The starting design was an 86-residue minibinder against an antirestriction protein from Xenorhabdus.

Target sequence: MQQNTPPTTVHTAPVSEHSPFADLFSQTSSLERMLLEHTFVKAAAVLCENYRRDRWQCRKVSDTVAYVVPTRSDAYVVNVNTTGFNGEVSADTFGLMVTLTVLGYLAALMKQGEYAEQFCNLREYAALLHPQAQCIRAALGLKGDCDAK

Starting binder: SNKYFNYFDPGYMENDAKYLYKSMESYLYKMLDILDLFLDGKPELVDLNTPDEDIIVIYYAVKSFNKKELKKLKKDFKEFLKENFN

In silico complex, binder last:
Amino acid sequence: MQQNTPPTTVHTAPVSEHSPFADLFSQTSSLERMLLEHTFVKAAAVLCENYRRDRWQCRKVSDTVAYVVPTRSDAYVVNVNTTGFNGEVSADTFGLMVTLTVLGYLAALMKQGEYAEQFCNLREYAALLHPQAQCIRAALGLKGDCDAK
Amino acid sequence: SNKYFNYFDPGYMENDAKYLYKSMESYLYKMLDILDLFLDGKPELVDLNTPDEDIIVIYYAVKSFNKKELKKLKKDFKEFLKENFN
């Protein structure tokens, strides 16, 4: 049966509307869009065993808080060896976990204000305000309410 | 020492950041190699039977770029690699 189901085929266009990771930022170059897609896919695969390429969409909470959410499934199984977290989370929670991971990594790597600022804003939302905040804190090892000095 | 790592559990960030960093560095070198093949007029030398998904993704991402776009992309990737990786 010939079916065009491999995730690679779906994600062959780096600047296509199927790759909304650039929507988290005010402007991006072709280089940035390709790097973002790579980094998000790899971070998703780190968190979710058997992760397959997905179609993502941007979810905006406020002018300063946004993340991307995959659409292929309603739920994803997350495993984080370092924290010992193992559990099934909604697509929304999974997307938030992936976005946090990527923003934290890019903030550390790029040392740019935009990544660090968005990371801090998203972290505060994810750890304190999101309906699944306790789950997200447990999975990623985030402190809840304080700057853990 | 990067103070942004203080926002994560140390064990989580150390392992995942190192993986993502090495994954991005590897991706950048593969990108430059494939861009060179396209610019040399030899895109058929890209091995699409590879288990390396990065190769496949890069090939299909850049095959729609014209020569001017490929040259700009190569320049941008080389500069990014030099600025962010040893």

The binder's aromatic N-terminal loop lay against target Ala108, Ala116 and Phe119. Its first helix ran from target Leu140 past Tyr105 to His38 and Met34, its second formed a salt bridge with target Lys42, and its third covered target Leu31, Met34 and Leu35. All structures and binding effects described here, however plausible, were computed rather than measured. Each mutant was compared with the reference, the best design up to that point.

## Mutant 1: p.Leu20Gln

Binder Leu20, in the first helix, sat against target Lys42, Ala43 and Tyr105, with a backbone hydrogen bond to the last. The glutamine mutant scored far below the reference. Gln20 still reached target Lys42 and Tyr105 but lost Ala43 and the hydrogen bond. Its polar amide was probably ill suited to this largely nonpolar site.

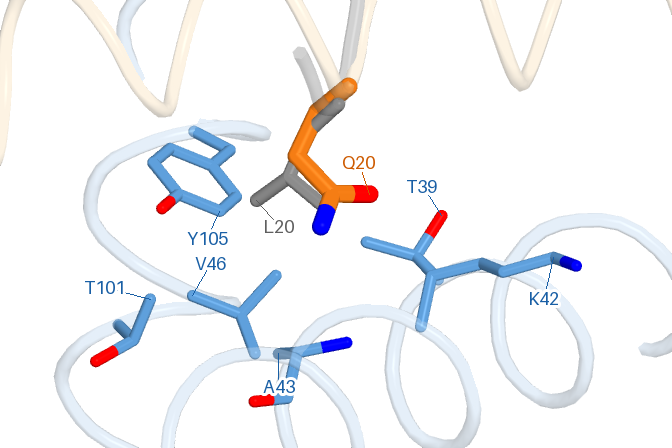
The p.Leu20Gln site, with the old side chain in gray, the new one in orange and target residues including Lys42, Ala43 and Tyr105 in blue. Here and below, any dashes link polar atoms that lie close in one sampled model; the discussion ignores those that don't recur across predictions.

## Mutant 2: p.Leu20Ala

The same leucine, lodged among target Lys42, Ala43 and Tyr105, was shortened to alanine. This mutant was predicted to bind much more weakly. Ala20 touched only target Tyr105, suggesting that a methyl group could not fill the space leucine had occupied.

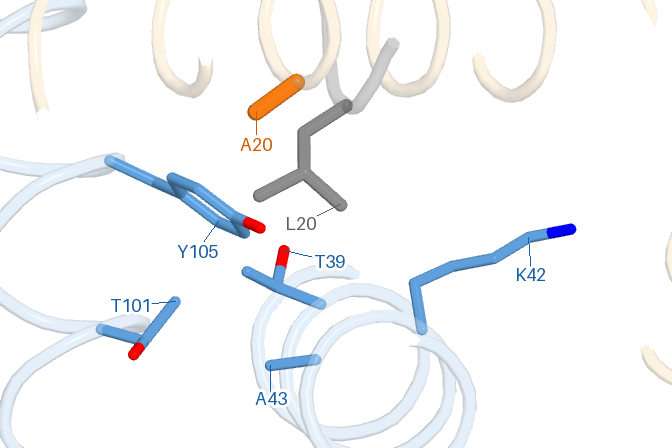
The p.Leu20Ala site with target Lys42, Ala43 and Tyr105.

## Mutant 3: p.Tyr19His

Histidine replaced binder Tyr19, a first-helix residue resting on target Val46. The result fell far below the reference. His19 only grazed that valine, and binder Phe77 lost contact with target Met34, although new contacts appeared along the first helix. These modest changes did not readily explain so large a drop.

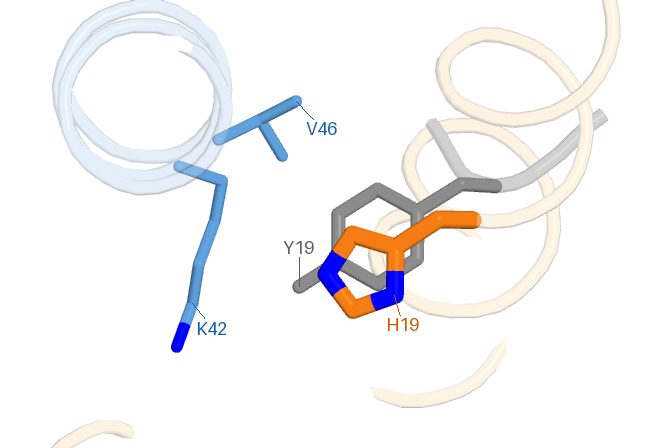
The p.Tyr19His mutation beside target Lys42 and Val46.

## Mutant 4: p.Tyr12His

Binder Tyr12, early in the first helix, leaned on target Leu140. With histidine there, predicted binding was weaker. His12 held no stable contact and the binder shifted, bringing its Phe8 against target Leu140. The smaller, more polar ring probably anchored less well on this hydrophobic surface.

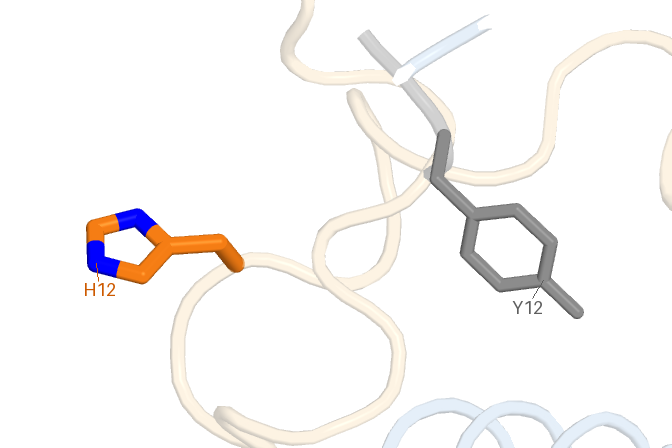
The p.Tyr12His site, with the old binder overlaid on the new pose.

## Mutant 5: p.Ser64Lys

Binder Ser64, a loop residue with no lasting target contact, became lysine. The mutant scored above the starting design and became the reference. Lys64 formed a salt bridge with target Glu17, while binder Phe8 gained target Leu142 and binder Ile56 gained target His11. The long, positive side chain may have helped by reaching a carboxylate beyond serine's range.

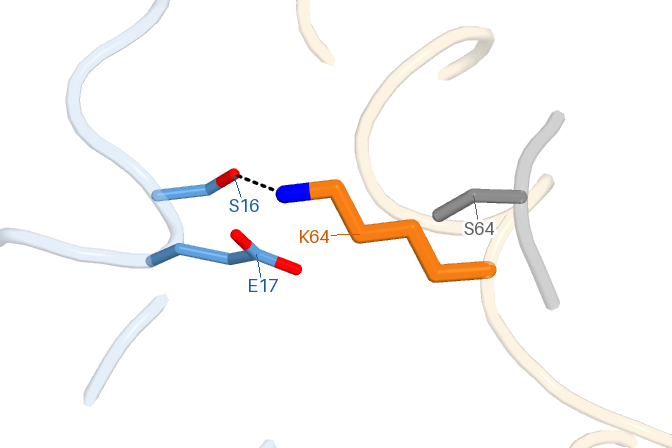
The p.Ser64Lys mutation with target Ser16 and Glu17.

## Mutant 6: p.Leu20Met

Methionine took the place of binder Leu20 against target Lys42, Ala43 and Tyr105. Much weaker binding was predicted. Met20 retained those neighbors and added target Thr39, but the backbone hydrogen bond disappeared, as did contacts made by binder Tyr4, Phe5 and Tyr12. Hydrophobicity alone thus seemed insufficient, and leucine's branched shape probably mattered.

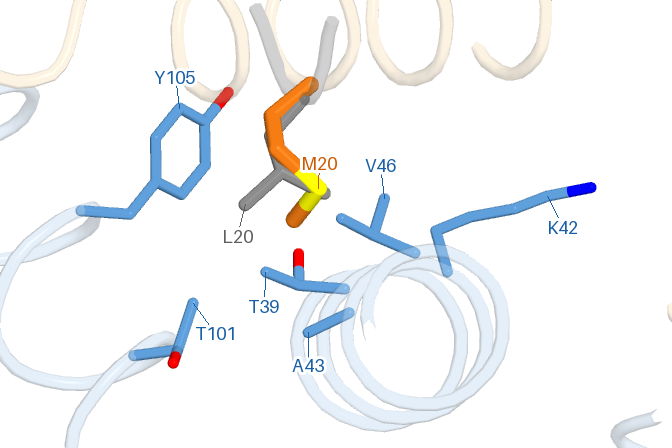
The p.Leu20Met site among target Thr39, Lys42, Ala43 and Tyr105.

## Mutant 7: p.Tyr4Leu

In the N-terminal loop, binder Tyr4 touched target Ala116 and was changed to leucine. The mutant scored about level with the reference and was not retained. Leu4 found no steady partner, which suggested that the original contact contributed little.

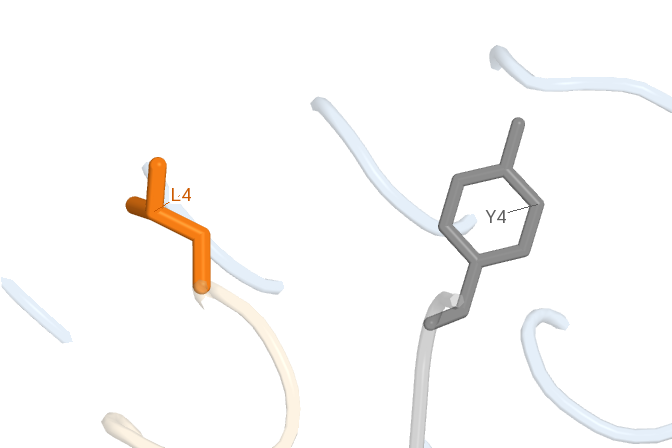
The p.Tyr4Leu site, with the old binder superimposed on the new pose.

## Mutant 8: p.Ile56Val

Binder Ile56, in the second helix, lay against target His11 and was trimmed to valine. Predicted binding hardly changed, and isoleucine stayed. One carbon shorter, Val56 no longer held the histidine, a contact that appeared dispensable.

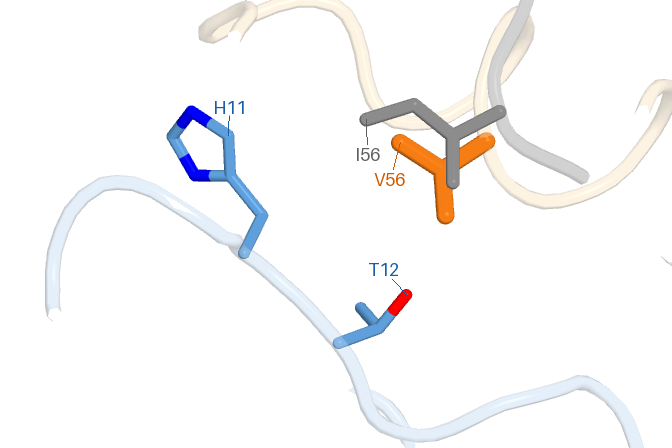
The p.Ile56Val mutation near target His11 and Thr12.

## Mutant 9: p.Phe85Met

Near the binder's C terminus, Phe85 rested on target Leu109. Its replacement by methionine scored far below the reference. Met85 kept that contact, but binder Phe65 and Leu73 both lost target Met34. The rigid ring may have supported the binder's own packing, though the local contacts left the drop unexplained.

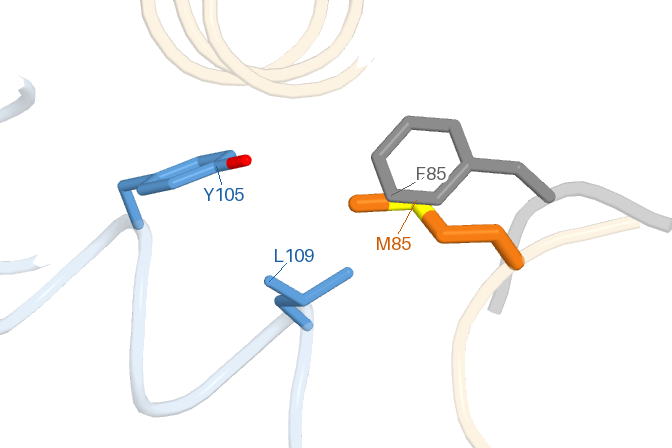
The p.Phe85Met site with target Tyr105 and Leu109.

## Mutant 10: p.Phe77Ala

Binder Phe77, in the third helix, covered target Leu31, Met34 and Leu35 and was cut back to alanine. The mutant was predicted to bind more tightly and became the reference, carrying p.Ser64Lys + p.Phe77Ala. Ala77 merely brushed target Leu31, but binder Leu28, Met31 and Ala61 gained contacts with target Leu35, Leu31 and Met34, respectively. Removing the bulky ring may have let these residues settle onto the same hydrophobic patch.

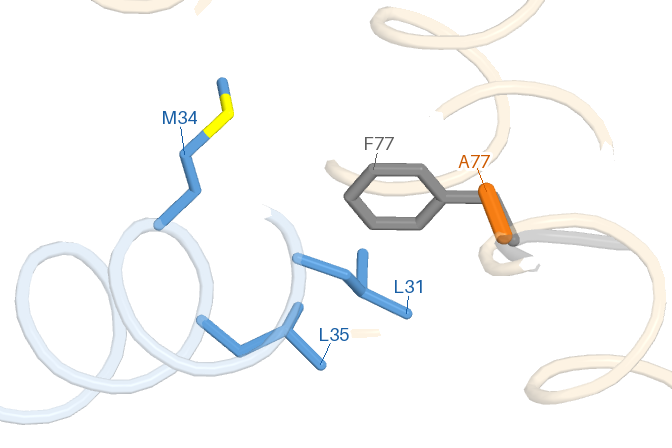
The p.Phe77Ala mutation facing target Leu31, Met34 and Leu35.

## Mutant 11: p.Tyr4Trp

Binder Tyr4, now against target Ala107 and Ala116, was enlarged to tryptophan. This made no appreciable difference to predicted binding, so the reference stood. Trp4 lay on target Gly104 and Tyr105 instead, consistent with an adaptable loop trading one contact surface for another.

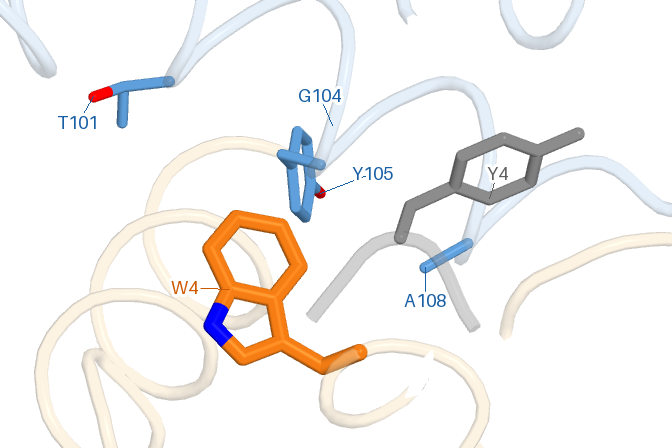
The p.Tyr4Trp site with target Gly104 and Tyr105, the old binder overlaid on the new pose.

## Mutant 12: p.Asp16Ala

Alanine replaced binder Asp16, a first-helix residue that scarcely reached target Val46. The mutant scored above the reference, and the mutation was carried forward. Ala16 made only glancing contact with target Val46 and Thr101. The N-terminal loop gained contacts with target Leu100, Ala108 and Ala148, although binder Asp54 lost its salt bridge to target Lys42. Removing a charge beside a nonpolar surface may have helped, as may alanine's greater preference for helices.

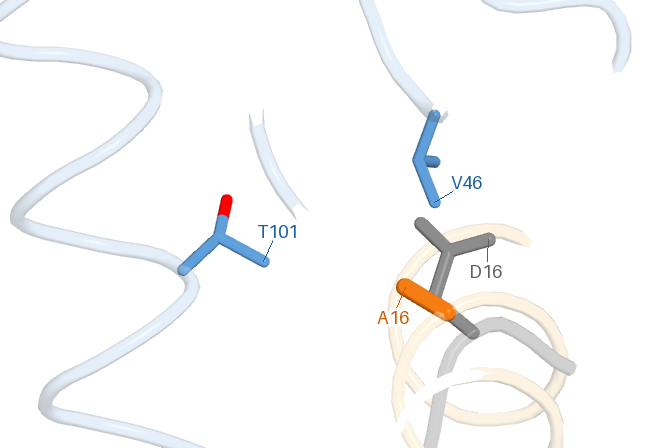
The p.Asp16Ala mutation near target Val46 and Thr101.

## Mutant 13: p.Asn15Leu

Binder Asn15, in the first helix, lightly touched target Thr82. A leucine there scored about the same and was not adopted. Leu15 was equally marginal to the interface, so its hydrophobic side chain apparently found little to cover.

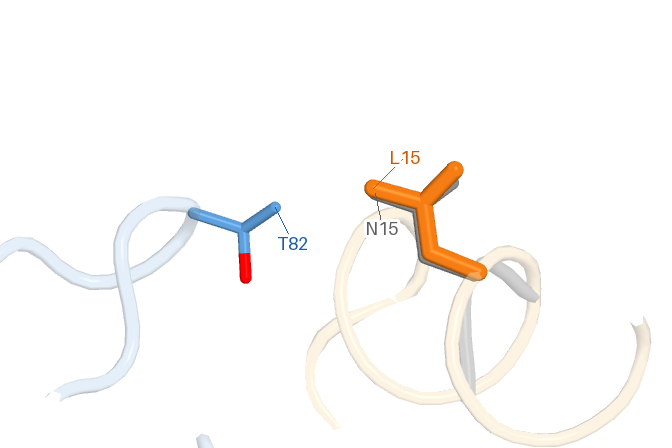
The p.Asn15Leu site beside target Thr82.

## Mutant 14: p.Phe80Trp

In the third helix, binder Phe80 contacted target Leu31, Leu35 and Met110 and was exchanged for tryptophan. Predicted binding was essentially unchanged, and phenylalanine remained. Trp80 met the same residues, suggesting that the site accommodated a larger ring without benefiting from it.

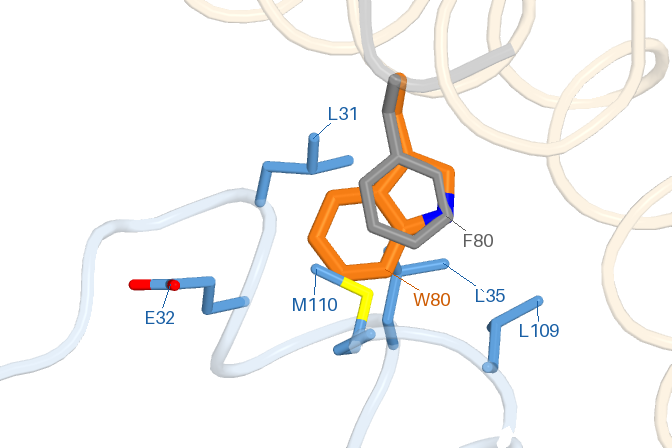
The p.Phe80Trp mutation among target Leu31, Leu35 and Met110.

## Mutant 15: p.Tyr21Ile

Binder Tyr21, in the first helix, lay against target Tyr105 and Leu109, with a backbone hydrogen bond to the former. The isoleucine mutant roughly matched the reference without displacing it. Ile21 preserved all these interactions, so an aliphatic side chain seemed to serve as well as the ring.

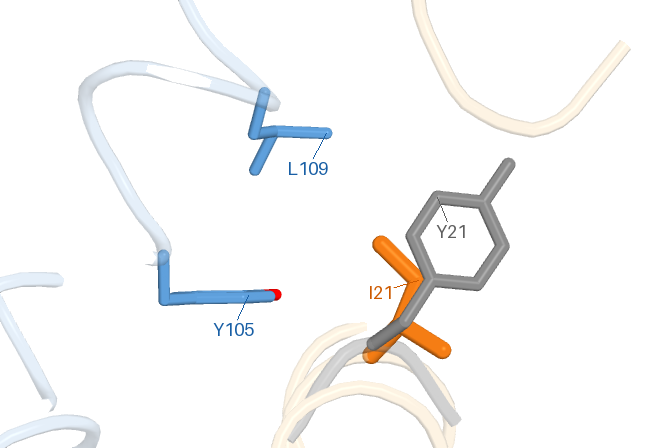
The p.Tyr21Ile site with target Tyr105 and Leu109.

## Mutant 16: p.Tyr12Phe

Binder Tyr12 now nestled among target Leu47, Val80, Thr101 and Leu140, with a hydrogen bond to Thr101 and a backbone one to target Thr82. Removing its hydroxyl left predicted binding about the same, and tyrosine was kept. Phe12 lost only the hydrogen bond to target Thr101. Together with the histidine result, this pointed to the hydrophobic ring as the important feature.

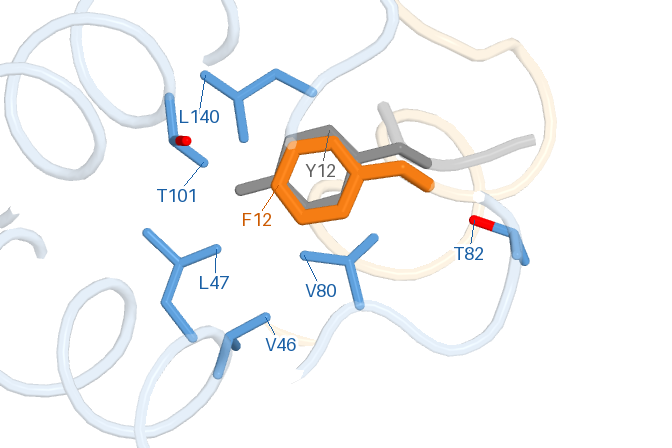
The p.Tyr12Phe mutation among target Leu47, Val80, Thr82, Thr101 and Leu140.

## Mutant 17: p.Tyr19Glu

Binder Tyr19, now resting on target Lys42 and Val46, became glutamate. The mutant scored on a par with the reference, which was retained. Glu19 only skimmed target Val46 and formed no salt bridge with Lys42. Histidine had lost similar packing at great cost in an earlier background, so that packing alone could not account for both outcomes.

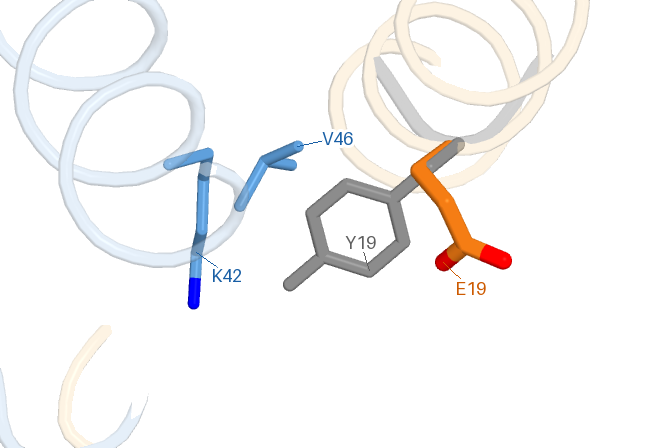
The p.Tyr19Glu site beside target Lys42 and Val46.

## Mutant 18: p.Leu73Ile

Binder Leu73, in the third helix, touched target Leu31 and Met34 and was swapped for its isomer isoleucine. Similar binding was predicted, and leucine stayed. Ile73 contacted target Ser30 instead, while binder Ala77 gained contact with target Leu31, perhaps offsetting the lost packing.

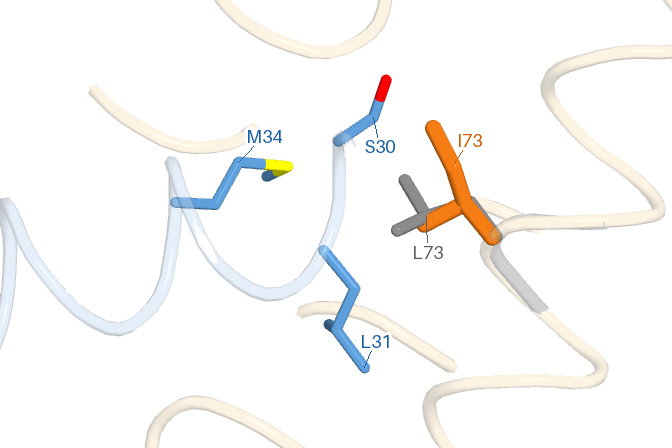
The p.Leu73Ile mutation with target Ser30, Leu31 and Met34.

## Mutant 19: p.Ala77Val

Valine replaced binder Ala77, which barely reached target Leu31. The mutant scored neither clearly above nor below the reference and was not kept. Val77 met that leucine more fully, but binder Leu73 lost target Met34. The position appeared to tolerate a little added bulk with no net gain.

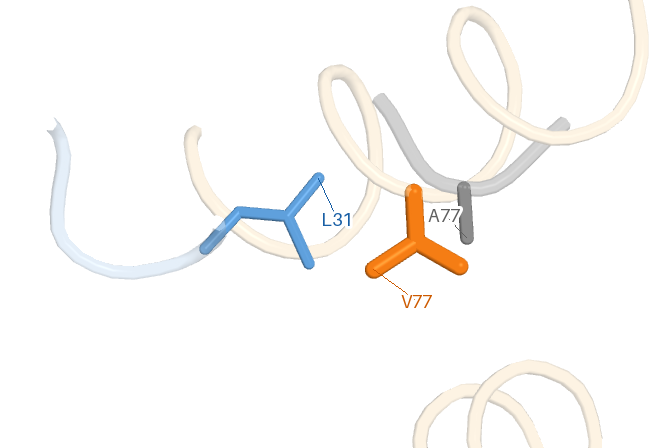
The p.Ala77Val site next to target Leu31.

## The final design

The best design was mutant 12, carrying p.Asp16Ala + p.Ser64Lys + p.Phe77Ala. It scored far above the starting design, and its interface was predicted with confidence.

Final binder: SNKYFNYFDPGYMENAAKYLYKSMESYLYKMLDILDLFLDGKPELVDLNTPDEDIIVIYYAVKKFNKKELKKLKKDAKEFLKENFN

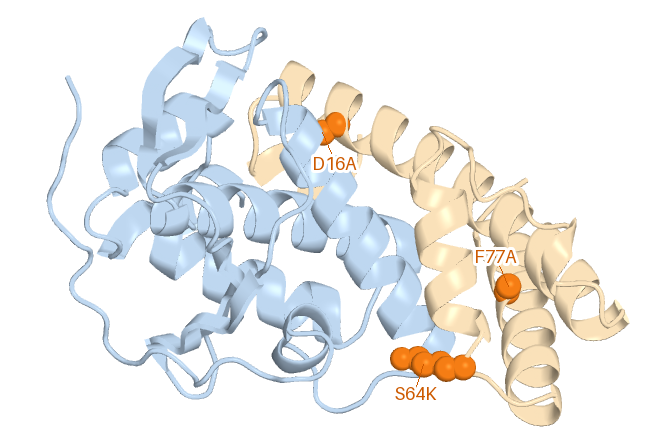
The final complex, with the target in pale blue, the binder in pale orange and side chains that differ from the start as orange spheres.

## What the predictions favored

The predictions favored a largely hydrophobic interface built around the binder's first helix. Position 20 called for leucine against target Lys42, Ala43 and Tyr105, and position 12 for tyrosine or phenylalanine against target Leu47, Val80 and Leu140. Phenylalanine was preferred to methionine at binder position 85, whereas position 80 accepted either phenylalanine or tryptophan and position 21 either tyrosine or isoleucine.

Smaller side chains were favored at two binder positions: alanine over aspartate at 16, and alanine or valine at 77, where neighboring residues could cover target Leu31, Met34 and Leu35. Lysine was preferred to serine at binder position 64, although its salt bridge to target Glu17 was absent from the final model. The mutations tried at binder positions 4, 15, 56 and 73 made little difference.

The binder choices predicted to be worth avoiding were glutamine, alanine or methionine at 20, histidine at 12, methionine at 85, the bulky phenylalanine at 77 and, at least in the starting background, histidine at 19.